# Reading an interface on an HMA domain, one substitution at a time

What does a small helical protein need in order to hold on to an HMA domain? The target here is an HMA domain-containing protein from Actinomycetes, possibly a single domain of a longer chain. HMA stands for heavy-metal-associated, and such domains are small folds that commonly bind metal ions.

Target sequence: MGQIVTVQVEGMDCAACGRRLQKVLGRLDGVGAVEADHATGAVRVRFDAGRVDAEALAQLAAEWVEQAGFTVTGTDIGGKEVRS

The binder is a minibinder of 93 residues.

Starting design: SMSKEEIFAYVKEHAKELDRVFRENPEEIIRAFREAMIAAGAPEGARAFSDERLRNMSIWELFILFDAYVDDDDPASDEAMRAFYAAVMRKRQ

Modelled complex:
């Protein structure tokens, strides 16, 4: 069962930029999937809440986004992902 | 030969030692990083960061950024990552 952190990003203005963020964030501990939408700037990070703390992951993801050359404008820690 | 995942696992586990290697050989490792980017067909990644910016990164960050700029579907990217990894390992001596 996964939980989602959403990172809002500026500067992600093409598909290749989205793919870069997906690859960077996919290397973080506990992360199962990353979906970046360059049209909206939203990066959704699905992770195993049993392995990592959601707040810690949100901070780490934001740090990596900025290290990769983009700007974080917000983060949101959603509830658990439910397939419905 | 090592897979991408085996390279990442090794680099993560040995990050301190490899960071020391990077600090002792910054120009050669940065050159190897840029050359591997070009060989992988990602010249924009070779130009994306200044030497000063790259010098201030950890070795782990260099591998993550390399992987982020290359095409997973291109076998040249795997070969280029192994070449960059080999260049780093050659300096560990």
């Amino acid at each position: 069962m996964g939980q989602i952190v959403t990172v809002q990003v500026e500067g992600m203005d093409c598909a290749a930029c989205g793919r870069r963020l997906q690859k960077v964030l996919g290397r973080l501990d506990g992360v199962g999937a990353v979906e970046a939408d360059h049209a909206t700037g939203a990066v959704r990070v699905r992770f195993d809440a049993g392995r990592v703390d959601a707040e810690a992951l949100a901070q780490l993801a934001a740090e990596w986004v900025e290290q990769a050359g983009f700007t974080v404008t917000g983060t949101d820690i959603g509830g658990k992902e439910v397939r419905s | 030969s090592m897979s991408k995942e085996e390279i990442f696992a090794y680099v993560k586990e040995h990050a301190k030692e490899l960071d020391r290697v990077f600090r002792e050989n910054p120009e050669e490792i940065i050159r190897a990083f840029r050359e591997a980017m070009i060989a992988a067909g990602a010249p924009e990644g070779a130009r994306a960061f200044s030497d000063e910016r790259l010098r201030n990164m950890s070795i782990w960050e260099l591998f993550i950024l390399f992987d982020a700029y290359v095409d997973d579907d291109d076998p040249a990217s795997d070969e280029a990552m192994r070449a960059f990894y080999a260049a780093v390992m050659r300096k560990r001596q």

How does the starting design sit? In the modelled complex it covers a patch made mostly of helical target residues: R20, K23, V24 and R27 from one stretch, and W64, E66, Q67 and A68 from another, with D29 and G69 in loops nearby. The patch is rich in positive charge, and the binder meets it with acids. On helix 1, E5 forms a salt bridge with target R27 and K12 forms one with target D29, while F8 lies against R27. On helix 3, E44 pairs with R20. On helix 4, the side chain of R53 hydrogen-bonds to the backbone of Q67. Helix 5 supplies the middle: E61 rests on W64 and hydrogen-bonds to Q67, I64 reaches V24, R27 and W64, D67 pairs with R27, and A68 and Y69 touch R20. In the loop that follows, D72 pairs with K23.

Structures and outcomes alike are computed, not measured: each verdict on binding comes from how a structure prediction model scored the interface. Each trial starts from the running best, and a substitution is carried forward only if it improves on that design.

## E61Q

What happens when the acid at position 61, on helix 5, becomes its neutral counterpart, glutamine? The substitution is disfavored by the calculation, and the running best keeps E61. Before the change, E61 lies against target W64 and hydrogen-bonds to target Q67. Afterwards the model cannot place the complex with confidence, so there are no new contacts to read, and the loss goes unexplained.

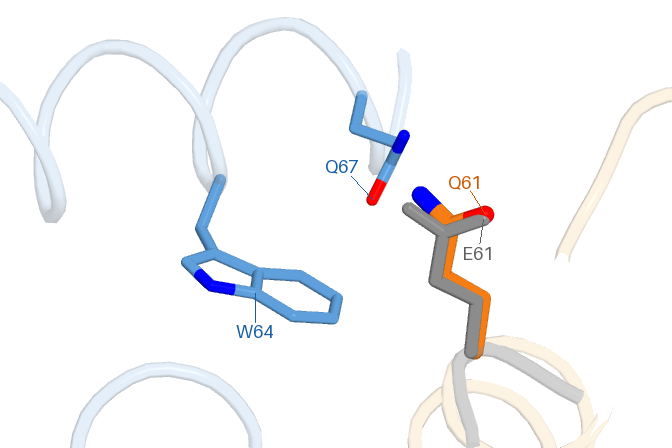
E61Q laid onto the earlier design's pose, with the old side chain in gray, the new one in orange and target residues W64 and Q67 in blue. Throughout, dashed lines are the polar contacts of just the one model drawn; only those that persist from model to model count as bonds in the text.

## D67N

Further along helix 5, what if D67 gives up its charge and becomes asparagine? The variant is expected to be a weaker binder, and D67 stays. In the running best, the backbone of D67 hydrogen-bonds to target K23 and its side chain forms a salt bridge with target R27. Asparagine is nearly the same size but neutral, so it cannot keep that salt bridge. Whether this causes the loss is unclear, because the variant's pose is too uncertain to interpret.

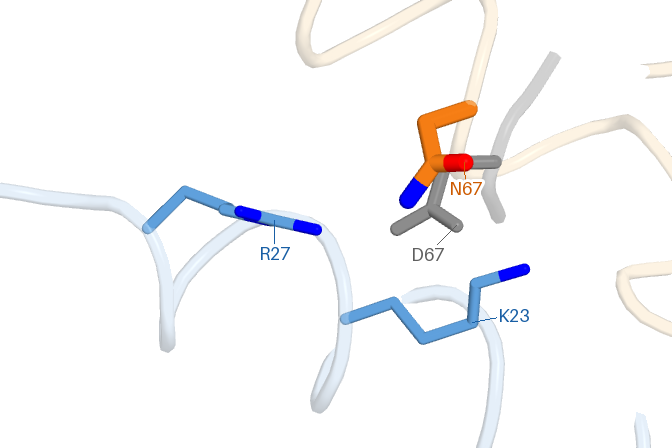
D67N beside target residues K23 and R27.

## E5Q

Does the acid at position 5, on helix 1, matter in the same way? With E5Q the prediction comes out level with the running best, which stays as it was. E5 forms a salt bridge with target R27, while Q5 makes no lasting contact with the target. The neighboring K4, which had its own positive charge close to R27, also moves out of contact. The salt bridge seems to add little to the prediction here, perhaps because such a charged pair can also be satisfied by water.

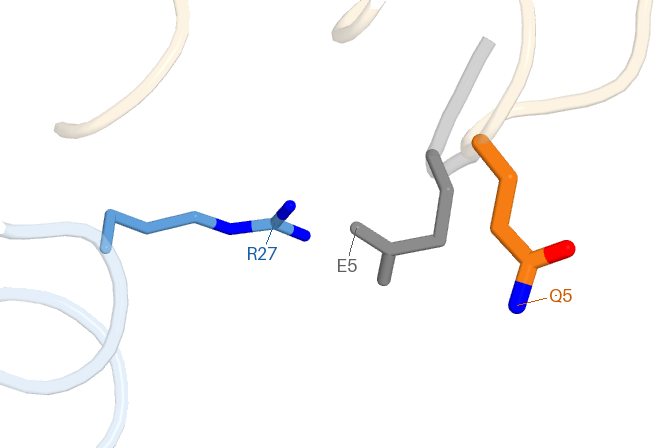
E5Q beside target residue R27.

## I64V

What does trimming one carbon from I64, in the middle of helix 5, do to the interface? The modelled interface improves, and V64 is carried forward. Isoleucine touches target V24, R27 and W64, and valine touches the same three. Both side chains are nonpolar and branched, so the character of the contact is preserved. The contacts do not show where the gain comes from; a slightly easier fit for the smaller side chain is one possible inference.

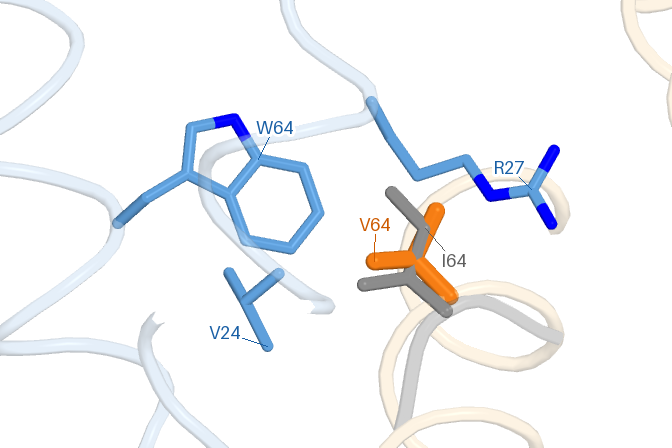
I64V among target residues V24, R27 and W64.

## M57V

Position 57 lies in the loop just before helix 5. Can valine stand in for methionine there? It is predicted to bind more weakly, and M57 remains. The methionine lies against target Q67, whereas the valine only grazes it. The likely reason is reach: valine is the shorter side chain, and less of it meets the target.

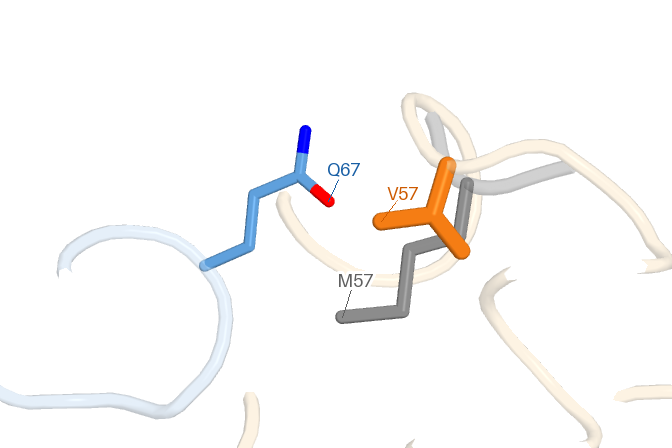
M57V beside target residue Q67.

## F8L/L65M

Now two substitutions arrive together, F8L on helix 1 and L65M on helix 5. How does the pair fare? It is favored by the calculation, and both are carried forward. At position 8, phenylalanine sits against target R27, and leucine has only a marginal contact with it. At position 65, leucine touches target A68, while methionine reaches V24 and Q67 as well as A68. The wider contact at 65 is a tempting explanation, since methionine is long and flexible, but this trial cannot divide the credit between the two.

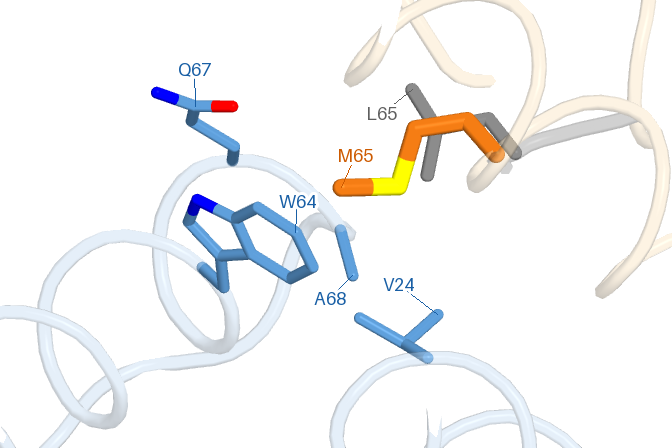
L65M among target residues V24, W64, Q67 and A68.

## L8F

What if position 8 alone goes back to phenylalanine, with M65 left in place? The result is a large predicted loss, and L8 stays. The phenylalanine regains its contact with target R27, which leucine hardly makes, and still the prediction falls. So more contact with the target is not the same as a better interface. The contacts do not say why; the bulk of the aromatic ring may cost more than its touch on R27 returns. This trial does isolate position 8: with M65 present, leucine is preferred.

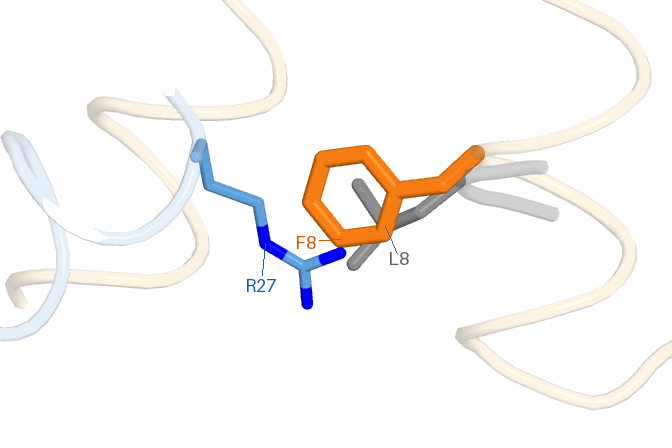
L8F beside target residue R27.

## E61Q on the newer background

E61Q comes around again, now in a design that carries L8, V64 and M65. Does the answer hold? This time the variant is predicted to bind more tightly, and Q61 is carried forward. E61 both lies against target W64 and hydrogen-bonds to it; Q61 keeps the first contact and loses the second. Elsewhere, the backbone of N56 gains a hydrogen bond to target Q67. Losing a charge beside a largely nonpolar tryptophan may help, but the same swap was disfavored earlier, so its effect evidently depends on the surrounding design. Which of the intervening substitutions makes the difference is not isolated.

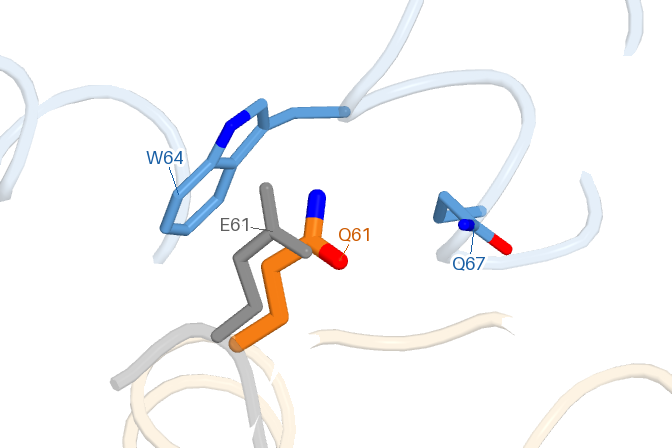
E61Q, in the later design, beside target residues W64 and Q67.

## L8F with Q61 in place

Does the new glutamine at 61 make phenylalanine welcome at position 8? The modelled interface deteriorates, and L8 is kept. Once more the aromatic side chain settles against target R27 where leucine has only a slight contact, and once more that contact does not pay. The same inference fits as before: the smaller, non-aromatic side chain seems to suit this spot better.

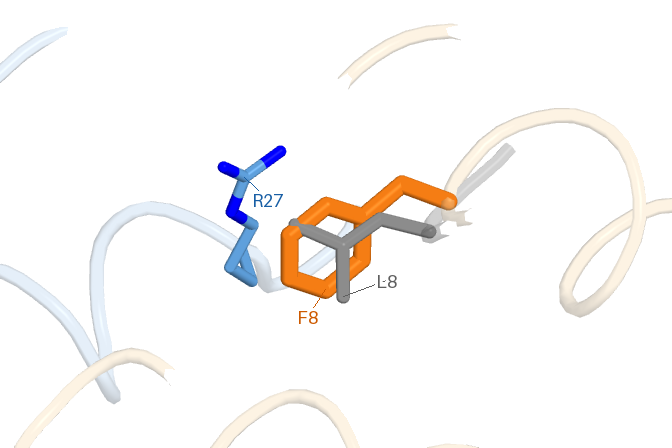
L8F, in the design carrying Q61, beside target residue R27.

## R53L

On helix 4, what becomes of R53 when its long charged side chain is replaced by leucine? The calculation disfavors the change, and R53 stays. The arginine side chain hydrogen-bonds to the backbone of target E66 and also lies against target Q67. Leucine keeps the contact with Q67 but has no polar group with which to make the hydrogen bond. The backbone hydrogen bond from N56 to Q67 disappears too. Losing polar contacts without replacing them is the probable cause.

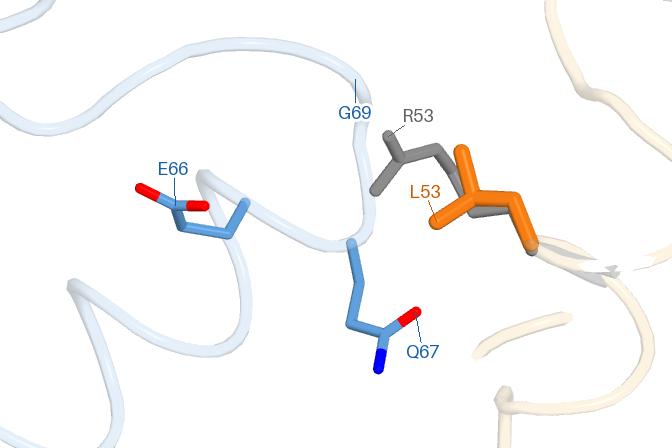
R53L beside target residues E66, Q67 and G69.

## D67N on the newer background

D67N also returns. Is the acid still needed? Here the variant is predicted to do about as well as the running best, so nothing is carried forward. D67 hydrogen-bonds to target K23 through its backbone and forms a salt bridge with target R27. N67 keeps the backbone bond and, being neutral, loses the salt bridge. That the prediction holds level suggests the charge is dispensable in this design, although the same swap counted against the earlier one.

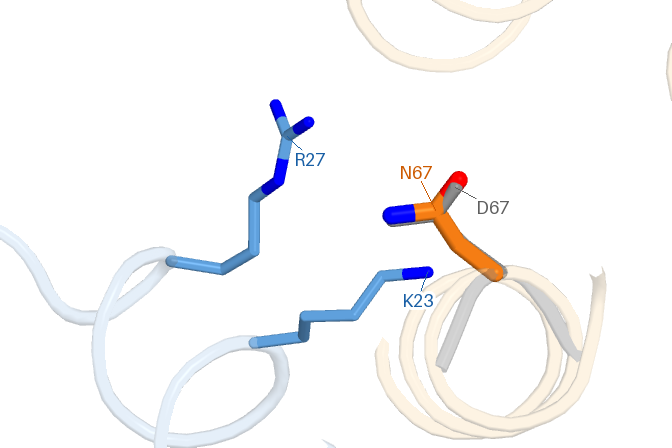
D67N, in the later design, beside target residues K23 and R27.

## Y69L

Near the end of helix 5, Y69 meets target R20. Would leucine serve as well? It is expected to be a weaker binder, and Y69 remains. Leucine still touches R20, but two neighboring contacts vanish: the salt bridge from E44 to R20 and the backbone hydrogen bond from V70 to target K23. Leucine is smaller than tyrosine and has no polar group, which may make it a poorer partner for a charged arginine.

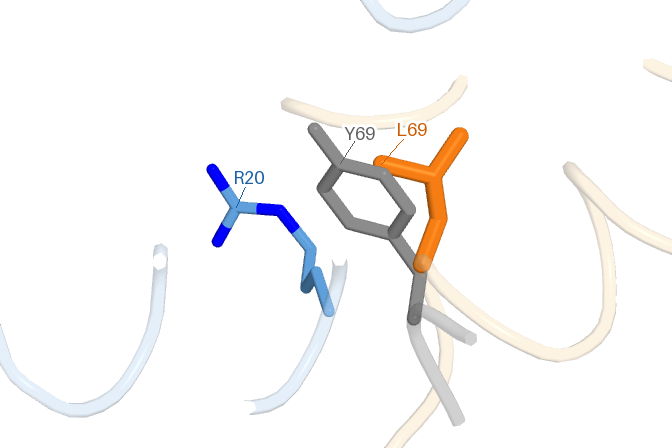
Y69L beside target residue R20.

## Y69R

What if the same position takes arginine, placing one positive charge near another? Perhaps surprisingly, the prediction barely moves, and the running best is unchanged. R69 touches target R20 despite the like charge. The salt bridge from E44 to R20 is lost, as is the contact between A68 and R20. These changes look unfavorable, and the contacts do not explain why the prediction holds. Arginine is, like tyrosine, large and polar at its end, which may be what leucine lacks.

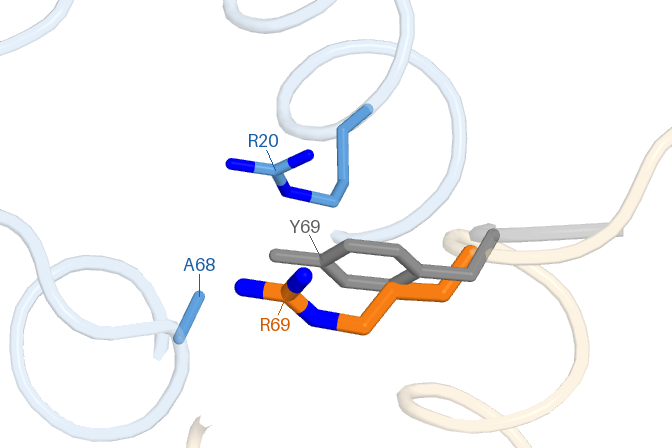
Y69R beside target residues R20 and A68.

## E44M/A68R

Two substitutions come together again, E44M on helix 3 and A68R on helix 5. What do they do jointly? The predicted loss is large, and neither is carried forward. In the running best, E44 forms a salt bridge with target R20, and A68 touches the same residue. With both changed, the model has no trustworthy placement for the complex. Together they remove a negative charge and add a positive one near a positively charged residue, which plausibly hurts, but the trial cannot say which matters more.

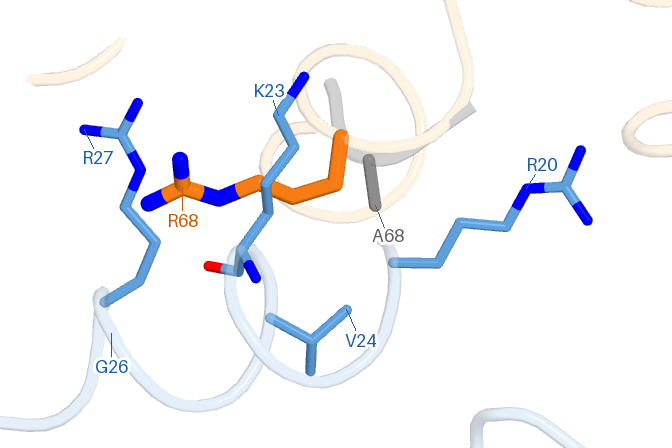
A68R laid onto the earlier design's pose, near target residues R20, K23, V24, G26 and R27.

## F49I

F49 sits in a loop between helices 3 and 4. Can the smaller, non-aromatic isoleucine replace it? It is predicted to bind more weakly, and F49 stays. The phenylalanine rests on target A68; the isoleucine merely brushes target Q67. The E44 salt bridge to R20 and the N56 backbone hydrogen bond to Q67 go as well. A reasonable inference is that the larger ring covers the small alanine better.

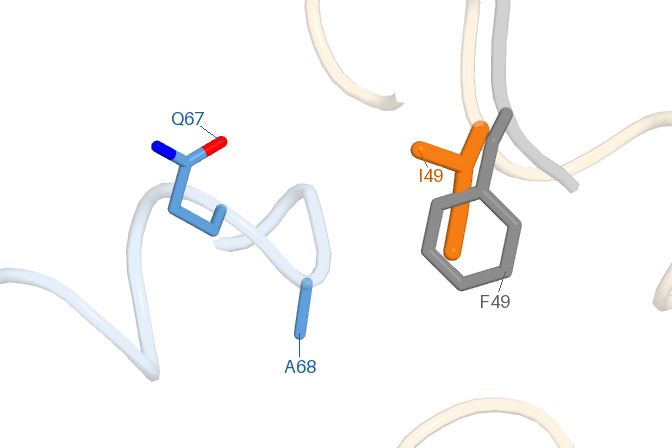
F49I beside target residues Q67 and A68.

## D72E

In the loop after helix 5, D72 faces target K23. Does one more carbon in the side chain make a difference? The calculation sees practically none, and D72 is retained. Aspartate forms a salt bridge with K23; glutamate lies against K23 without that salt bridge being modelled. Both carry a negative charge next to a positive lysine, which may be why the result holds.

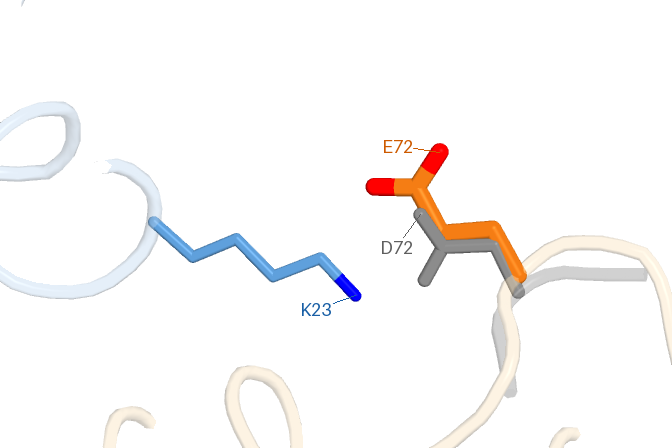
D72E beside target residue K23.

## A68L

Finally, what if A68, on helix 5, becomes leucine, with nothing else altered? This is a large predicted loss, and A68 stays. The alanine touches target R20. With leucine, the model no longer settles on a dependable arrangement, so no contacts can be compared. Leucine is considerably bulkier, and the likeliest inference is that the space here is too tight for it.

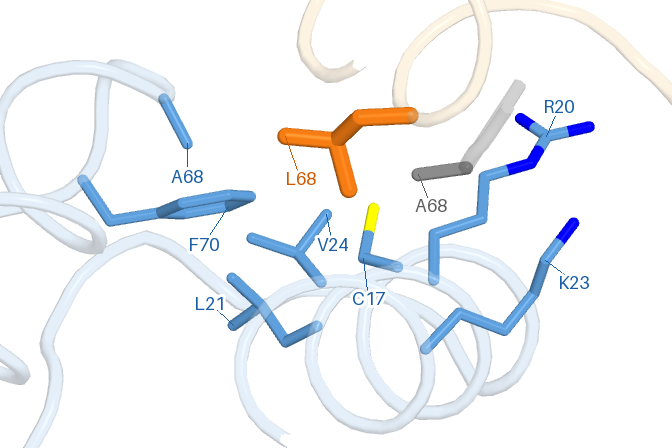
A68L near target residues C17, R20, L21, K23, V24, A68 and F70.

## The design that remains

Which design stands at the end? It is the one carrying F8L, E61Q, I64V and L65M, and it is expected to be a much stronger binder than the starting design.

Final design: SMSKEEILAYVKEHAKELDRVFRENPEEIIRAFREAMIAAGAPEGARAFSDERLRNMSIWQLFVMFDAYVDDDDPASDEAMRAFYAAVMRKRQ

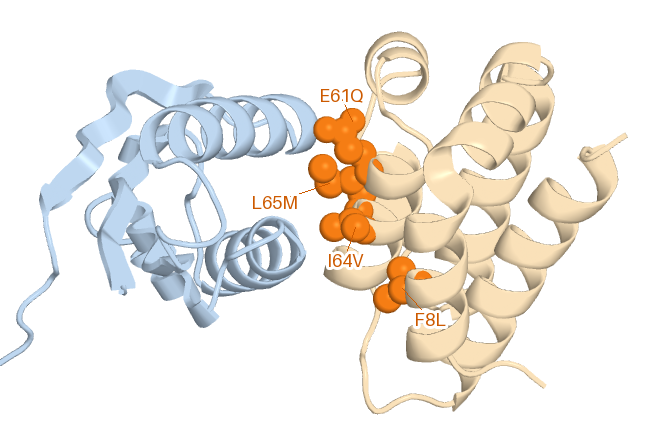
The whole final complex, with the target in pale blue, the binder in pale orange, and the side chains that differ from the start as orange spheres.

## What does this target want from a binder?

The predictions favor a snug, mostly nonpolar center on helix 5. Position 64 wants a compact branched side chain against target V24, R27 and W64, with valine preferred to isoleucine. Position 68 wants to stay small: leucine alone is heavily disfavored there, and arginine fails in company with E44M. Methionine at 65 makes broad contact with V24, Q67 and A68, but its benefit was never separated from that of F8L. Glutamine at 61 suits W64 in the later design, though not in the first.

Around that center, side chains with reach do well. M57 covers Q67, F49 covers A68, and R53 adds a hydrogen bond to the backbone of E66; a smaller or nonpolar replacement weakens the prediction at each. Position 69, against R20, accepts tyrosine or arginine but not leucine. Position 8 prefers leucine to phenylalanine, even though phenylalanine touches R27 more.

What of the charges? Acids facing R20, K23, R27 are a sensible match, but not every salt bridge earns its place. Neutral swaps at 5 and, in the later design, at 67 cost nothing noticeable, and at 72 either acid will do. E44 was changed only alongside A68R, so its own worth stays open.

What, then, is best avoided? Bulk at 68, an aromatic ring at 8, and short or greasy replacements where a longer or polar side chain is already at work. And a verdict from one background deserves a second look in another, as E61Q and D67N both show.